Scientist: Our target is the transcriptional coactivator p15 (PC4) from Clostridia, and the site spans several strands and nearby loops.

The target sequence: MITINKSGNEQLRIQSGTYKGIEYIDIRVYYYNAAQQEWKPSRKGVAFKRELLLEVVRALEQVAGEHKQQAS

The starting antibody Fv: VH: QVQLQQSGAELMKPGASVKISCKATGYTFTSTIMEWVKQRPGHGLEWIGEIRPSSGSTNYNEKFKGKATFTADTSSNTAYMQLSSLTSEDSAVYYCARANTASLDFSFYWGQGTSVTVSS VL: DIKMTQSPSSMYASLGERVTITCKASQDVNNFISWFQQKPGKSPKTLIYRAAILADGVPSRFSGSGSGQDYSLTISSLEYEDMGIYYCLQLNGSNMTFGSGTKLEIK

Backbone model:
Amino acid sequence: MITINKSGNEQLRIQSGTYKGIEYIDIRVYYYNAAQQEWKPSRKGVAFKRELLLEVVRALEQVAGEHKQQAS
Amino acid sequence: QVQLQQSGAELMKPGASVKISCKATGYTFTSTIMEWVKQRPGHGLEWIGEIRPSSGSTNYNEKFKGKATFTADTSSNTAYMQLSSLTSEDSAVYYCARANTASLDFSFYWGQGTSVTVSS
Amino acid sequence: DIKMTQSPSSMYASLGERVTITCKASQDVNNFISWFQQKPGKSPKTLIYRAAILADGVPSRFSGSGSGQDYSLTISSLEYEDMGIYYCLQLNGSNMTFGSGTKLEIK
């Protein structure tokens, strides 16, 4: 599990999981519930089968390239 | 909007068969799983089984094998459950529910229910 | 063959009280558990899925927690509209299994 801080009480969590033999990747906003002293998942997120992971990475690299092109 | 419209109440005799329909609108019928659930008066919810409309693949609770049969018609976006050899034990409200497997969130959206009454 | 033990079977609570309902699975269900509310004469409504994710349109006073075999649904401050029967469902096994239900009544 990889955690990226979004704000004081929100994290972006990237993790893999398995459901009935299907491997998947979940990217999701977690929020801190102070009353329960727990980080909880939110509706804000996506899950996809692991077989799509390389395609998602390539797409993110293309978006990053668009930003670098605009900044140059 | 997701909507599951089930067929109307059925009054049946012992030994007959009944077919309940569940028409789906507001989402891609073939990208999800349709669940079927039984609720007897004063009893809880009982999972009957499921069908994947894209393939016609089914999975039944062992208790309902031979009792329930699922089909789906992708041209009309309608799932069906047939109950055979009806007895008083089959008197219940039957629900269809869509499980959102396309996004791996597995949230359920429920139909309004179909009452089946088996009497002599 | 995963069994779900839901407790309590019924309860009375006052407006504004914190209410907790529990479900124990006979084996690890890997957070594949949902919570439903059923009001009299109505079909069930999804409250929580994947153990702790609040379904769209559900008030934030509802929350889910737990992992492994032990899960709970909490209503932080009870309101009149929360009266009904609550069910858990495990969907990690080949067969799905509902808990027996908890009837919540407001005094």

Colleague: Its heavy chain (HC) and light chain (LC) are each numbered sequentially; unprefixed residues are the target's. Every structure and binding effect here is computed, not measured. We compare each candidate with the parent, the best design so far.

Scientist: HC Ile33 and HC Ala99 make no steady target contact. Rate HC I33M with HC A99V: helps, hurts, or neutral?

Colleague: Hurts, by prediction. The candidate has no reliable pose, and the contacts don't explain why.

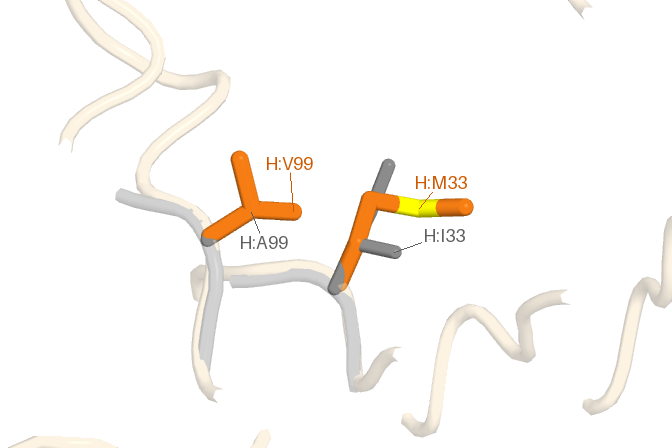
HC I33M and A99V on the parent's pose, with no target residue nearby; close-ups show old side chains gray, new ones orange and target residues blue. Here and below, any dashes link polar atoms that lie close in one sampled model; the discussion ignores those that don't recur across predictions.

Scientist: LC Gly93 grazes Lys20, while HC Thr101 and LC Met96 lack steady contacts. Tell me if HC T101L with LC G93S and M96N compromises binding.

Colleague: Yes, predicted binding is compromised. The placement is too uncertain to suggest a cause.

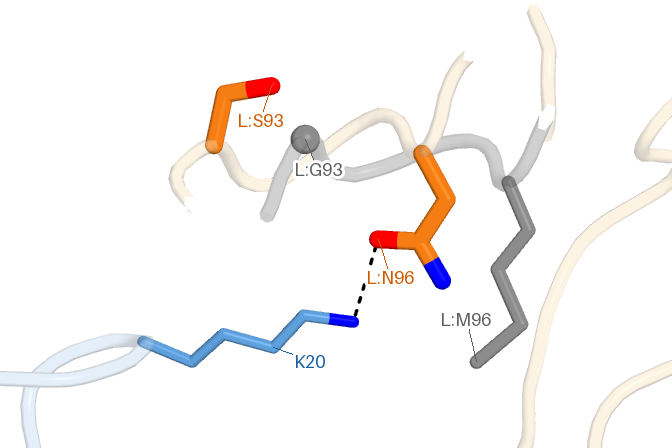
LC M96N and G93S with Lys20.

Scientist: LC Phe32 rests against Tyr19 and Tyr24; HC Ile33 and HC Ser54 hold nothing steadily. Do HC I33M, HC S54K and LC F32L cost us anything?

Colleague: Yes, computed binding drops, and no dependable pose emerges. Leucine may miss the ring's broad contact with the tyrosines, though either other replacement could be responsible.

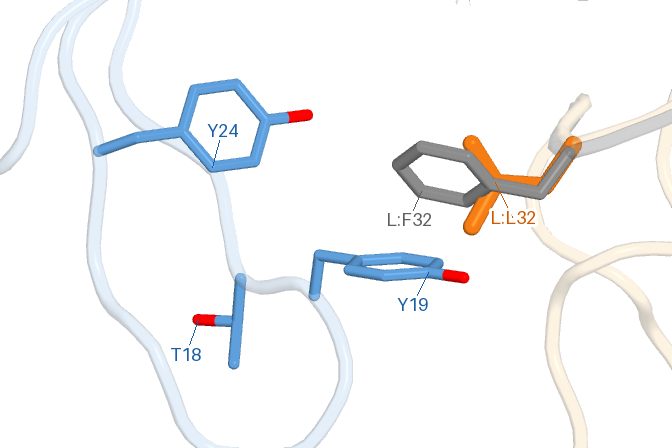
LC F32L on the parent's pose, with Thr18, Tyr19 and Tyr24.

Scientist: HC Leu104, in CDR-H3, nestles against Tyr24, Ala47 and Phe48, and LC Gly93 skims Lys20. Is it true that HC L104A with LC G93S binds more poorly than the parent?

Colleague: Yes, that is the prediction. The pose is uncertain, but alanine probably covers too little of that hydrophobic patch.

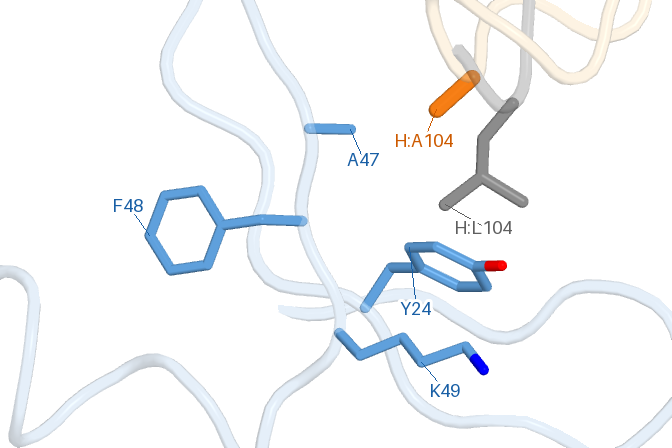
HC L104A with Tyr24, Ala47, Phe48 and Lys49.

Scientist: Framework residue LC Tyr49 brushes Arg43, as LC Gly93 does Lys20. Summarise the consequence of LC Y49Q with G93Y.

Colleague: Reduced predicted binding, without a settled pose. A ring replacing glycine might crowd CDR-L3, or LC Tyr49 might support neighbouring loops.

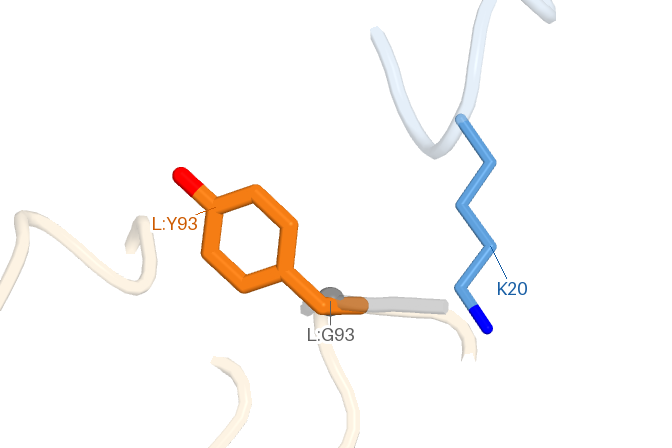
LC G93Y on the parent's pose, with Lys20.

Scientist: LC Asn92 also lightly touches Lys20. How do you rate LC Y49Q, N92S and G93W together?

Colleague: They hurt in the model, and the placement is again unreliable. Both this candidate and the previous one remove LC Tyr49 and add bulk at LC 93, so those explanations remain entangled.

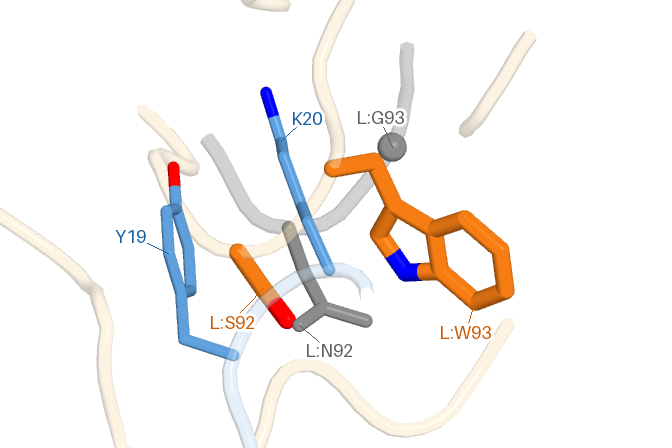
LC N92S and G93W on the parent's pose, with Tyr19 and Lys20.

Scientist: HC Leu104 and LC Phe32 both contact Tyr24. Tell me whether HC L104I with LC F32Y compromises binding.

Colleague: It does, as modelled, leaving no trustworthy pose. Even conservative replacements alter fit: isoleucine branches nearer the backbone, and tyrosine adds a hydroxyl to accommodate. Either could matter.

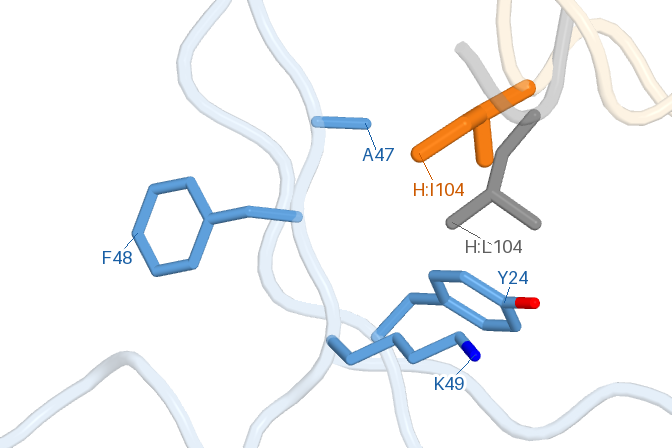
HC L104I with Tyr24, Ala47, Phe48 and Lys49.

Scientist: HC Ser103 grazes Ala47, HC Phe106 lies against Tyr19, and LC Leu91 hydrogen-bonds to Tyr19 through backbone. Is there a cost to HC S103D, HC F106G and LC L91F?

Colleague: Yes, predicted binding falls and the arrangement is unresolved. Glycine removes a whole ring beside Tyr19, which the new LC phenylalanine may not make up for.

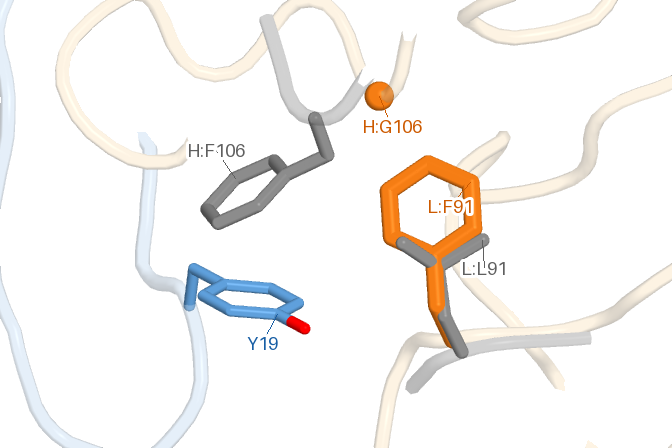
LC L91F and HC F106G on the parent's pose, with Tyr19.

Scientist: LC Asp56 just reaches Arg43. In your opinion, does LC D56E with HC F106H, again replacing Tyr19's partner, bind more poorly?

Colleague: Yes, it is expected to. There is no firm pose to inspect, but histidine is smaller and more polar than phenylalanine and may cover Tyr19 less well.

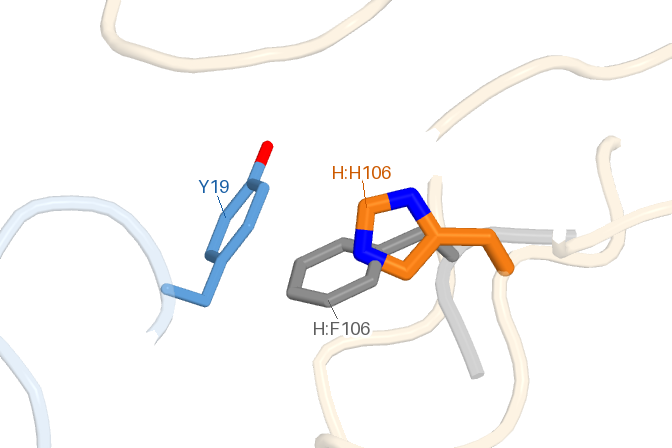
HC F106H on the parent's pose, with Tyr19.

Scientist: LC Leu91 has that backbone bond to Tyr19, and LC Asn92 skims Lys20. Summarise LC L91D with N92Y.

Colleague: Enhanced predicted binding, so this becomes the parent. LC Asp91 hydrogen-bonds to Tyr19 and sits against it, while LC Tyr92 only brushes Thr18. HC Ile33 now meets Lys20, although LC Phe32 loses Tyr24 and LC Ile53 loses Arg28. A polar partner for Tyr19 plausibly helps, but neither replacement is tested alone.

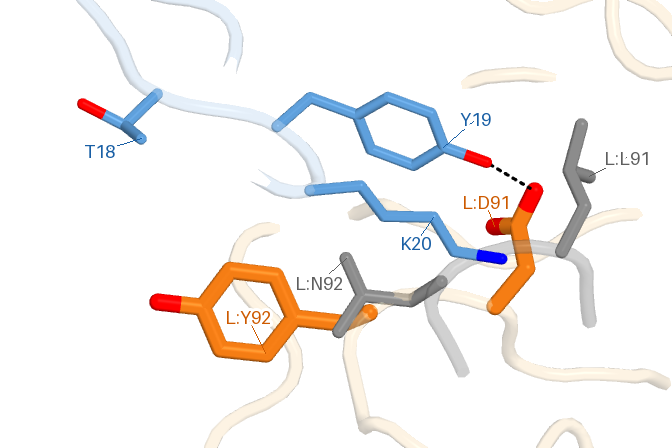
LC L91D and N92Y with Thr18, Tyr19 and Lys20.

Scientist: HC Ile33 now leans on Lys20, and LC Ile53, in CDR-L2, on Pro41 and Arg43. Do HC I33W and LC I53Y help, hurt, or neither?

Colleague: They hurt badly in the prediction, and no convincing pose remains. Large rings may not fit where the isoleucines sit.

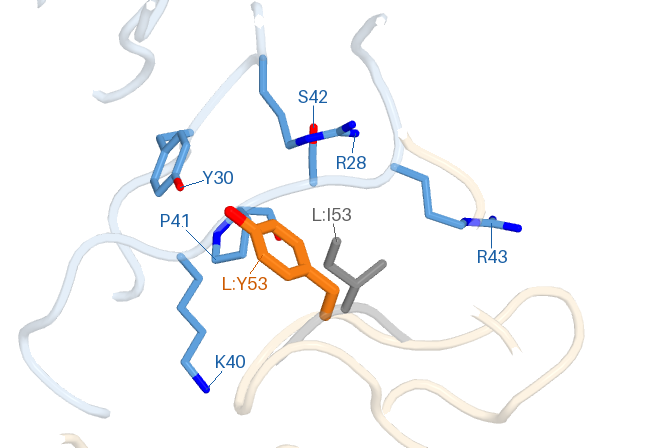
LC I53Y on the parent's pose, with Arg28, Tyr30 and Lys40 through Arg43.

Scientist: HC Phe106 contacts Tyr19 and Tyr24, LC Phe32 contacts Tyr19, and LC Tyr49 grazes Arg43. Tell me if HC F106L with LC F32V and Y49M compromises binding.

Colleague: Yes, predicted binding is far weaker, with the placement in doubt. Stripping these rings probably removes much of the packing around Tyr19.

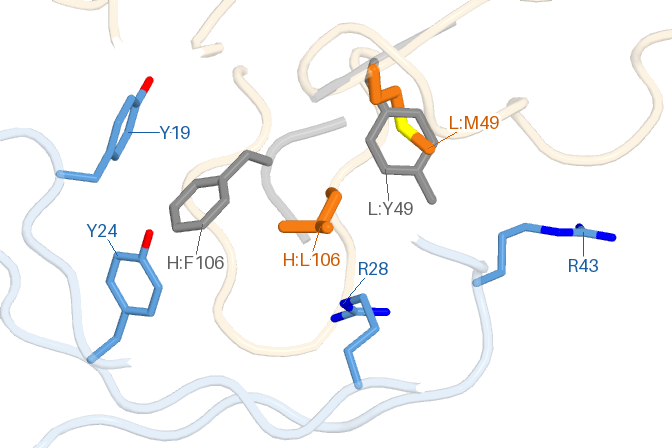
HC F106L and LC Y49M on the parent's pose, with Tyr19, Tyr24, Arg28 and Arg43.

Scientist: HC Arg52 hydrogen-bonds to the Lys20 backbone, and HC Ala99 just reaches Tyr19. Do HC R52H and A99V cost us anything?

Colleague: No, they gain predicted binding and are carried forward. HC His52 has no steady contact, but HC Val99 presses against Tyr19 and HC Glu50 now meets Lys20. Valine may fill a gap, and removing arginine may ease repulsion near the lysine. The earlier A99V candidate has a different parent and partner replacement, so it can't separate these effects.

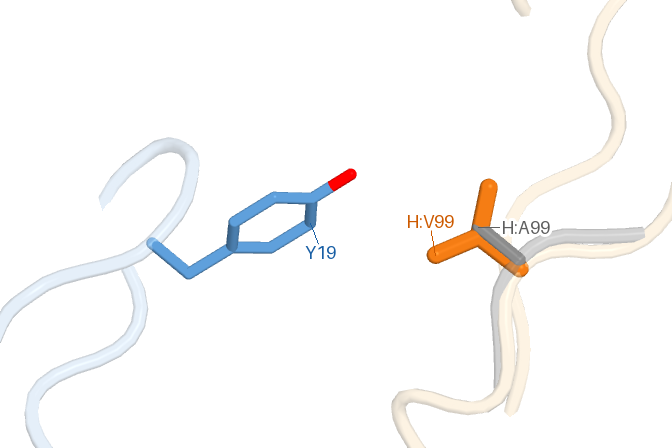
HC A99V with Tyr19.

Scientist: HC Ser103 skims Ala47, LC Ile53 rests on Pro41 and Arg43, and LC Leu54 makes a backbone hydrogen bond to Arg43. Is it true that HC S103T with LC I53F and L54P binds more poorly?

Colleague: Yes, according to the model. HC Thr103 still only skims Ala47. LC Phe53 trades Arg43 for Arg28, LC Pro54 loses the hydrogen bond, and LC Ala52 loses Lys40. Proline lacks an amide hydrogen and restricts the backbone, so it may disturb CDR-L2, as may the bulkier ring.

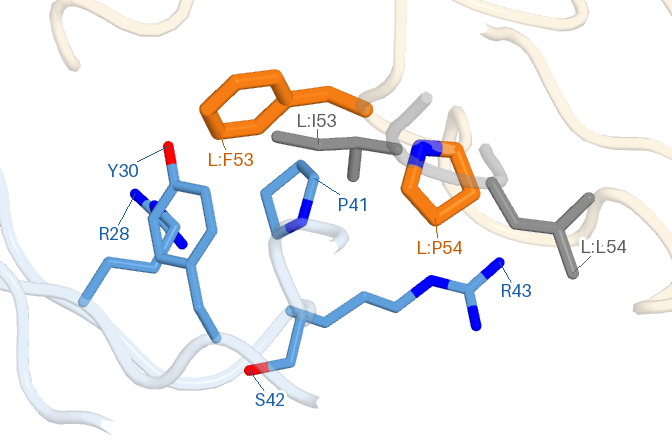
LC I53F and L54P with Arg28, Tyr30, Pro41, Ser42 and Arg43.

Scientist: HC Thr101 now contacts Tyr19 and Ile22, while LC Gly93 and LC Met96 have no steady partner. Summarise HC T101L with LC G93S and M96N on this parent.

Colleague: Enhanced predicted binding, and we keep them. HC Leu101 lies against Ile22, and HC Ile33 gains Tyr19. Lys20 hydrogen-bonds with LC Asn96 and, through backbone, with LC Ser93 and LC Ser94. Leucine suits a hydrophobic neighbour, and asparagine a lysine. These same replacements fare worse on the starting design, so the intervening changes probably position the loops to use them.

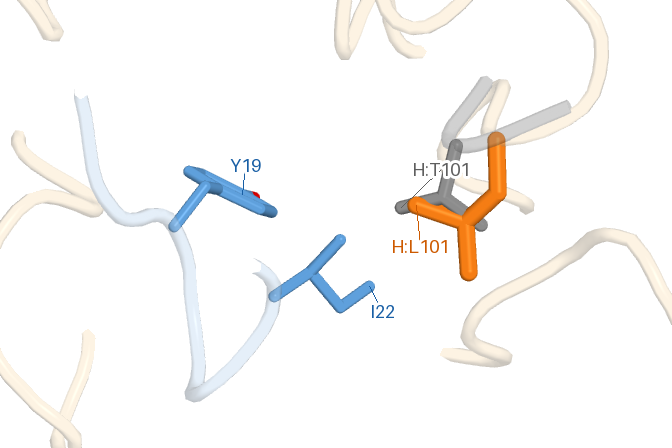
HC T101L with Tyr19 and Ile22.

Scientist: Which design is best overall?

Colleague: That last candidate, carrying HC R52H, A99V and T101L with LC L91D, N92Y, G93S and M96N. Its predicted binding is far better than the start's, and its modelled interface is confident.

Its sequence: VH: QVQLQQSGAELMKPGASVKISCKATGYTFTSTIMEWVKQRPGHGLEWIGEIHPSSGSTNYNEKFKGKATFTADTSSNTAYMQLSSLTSEDSAVYYCARVNLASLDFSFYWGQGTSVTVSS VL: DIKMTQSPSSMYASLGERVTITCKASQDVNNFISWFQQKPGKSPKTLIYRAAILADGVPSRFSGSGSGQDYSLTISSLEYEDMGIYYCLQDYSSNNTFGSGTKLEIK

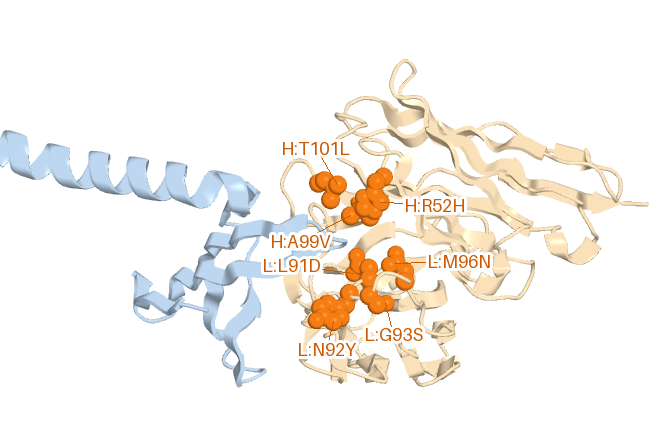
The final complex, target pale blue and binder pale orange, with changed side chains as orange spheres.

Scientist: So what does this target want?

Colleague: The predictions favor enclosing Tyr19 with aromatic HC Phe106 and LC Phe32, compact hydrophobic HC Val99 and HC Ile33, and hydrogen-bonding LC Asp91. For Lys20 they favor polar partners: a salt bridge from HC Glu50 and hydrogen bonds from LC 93, 94 and 96. Leucines suit HC 101, beside Ile22, and HC 104, against Ala47, Phe48 and Lys49.

Around Lys40, Pro41 and Arg43, they favor aliphatic LC Ala52 and LC Ile53, backbone bonds from LC Leu54 and LC Gly64, and a salt bridge from LC Asp56, with LC Ser65 bonding to Glu38.

They disfavor losing the rings beside Tyr19, altering HC Leu104 or LC Tyr49, large rings at HC 33, LC 53 or LC 93, and proline at LC 54. Each warning comes from combined replacements, so none convicts a single residue.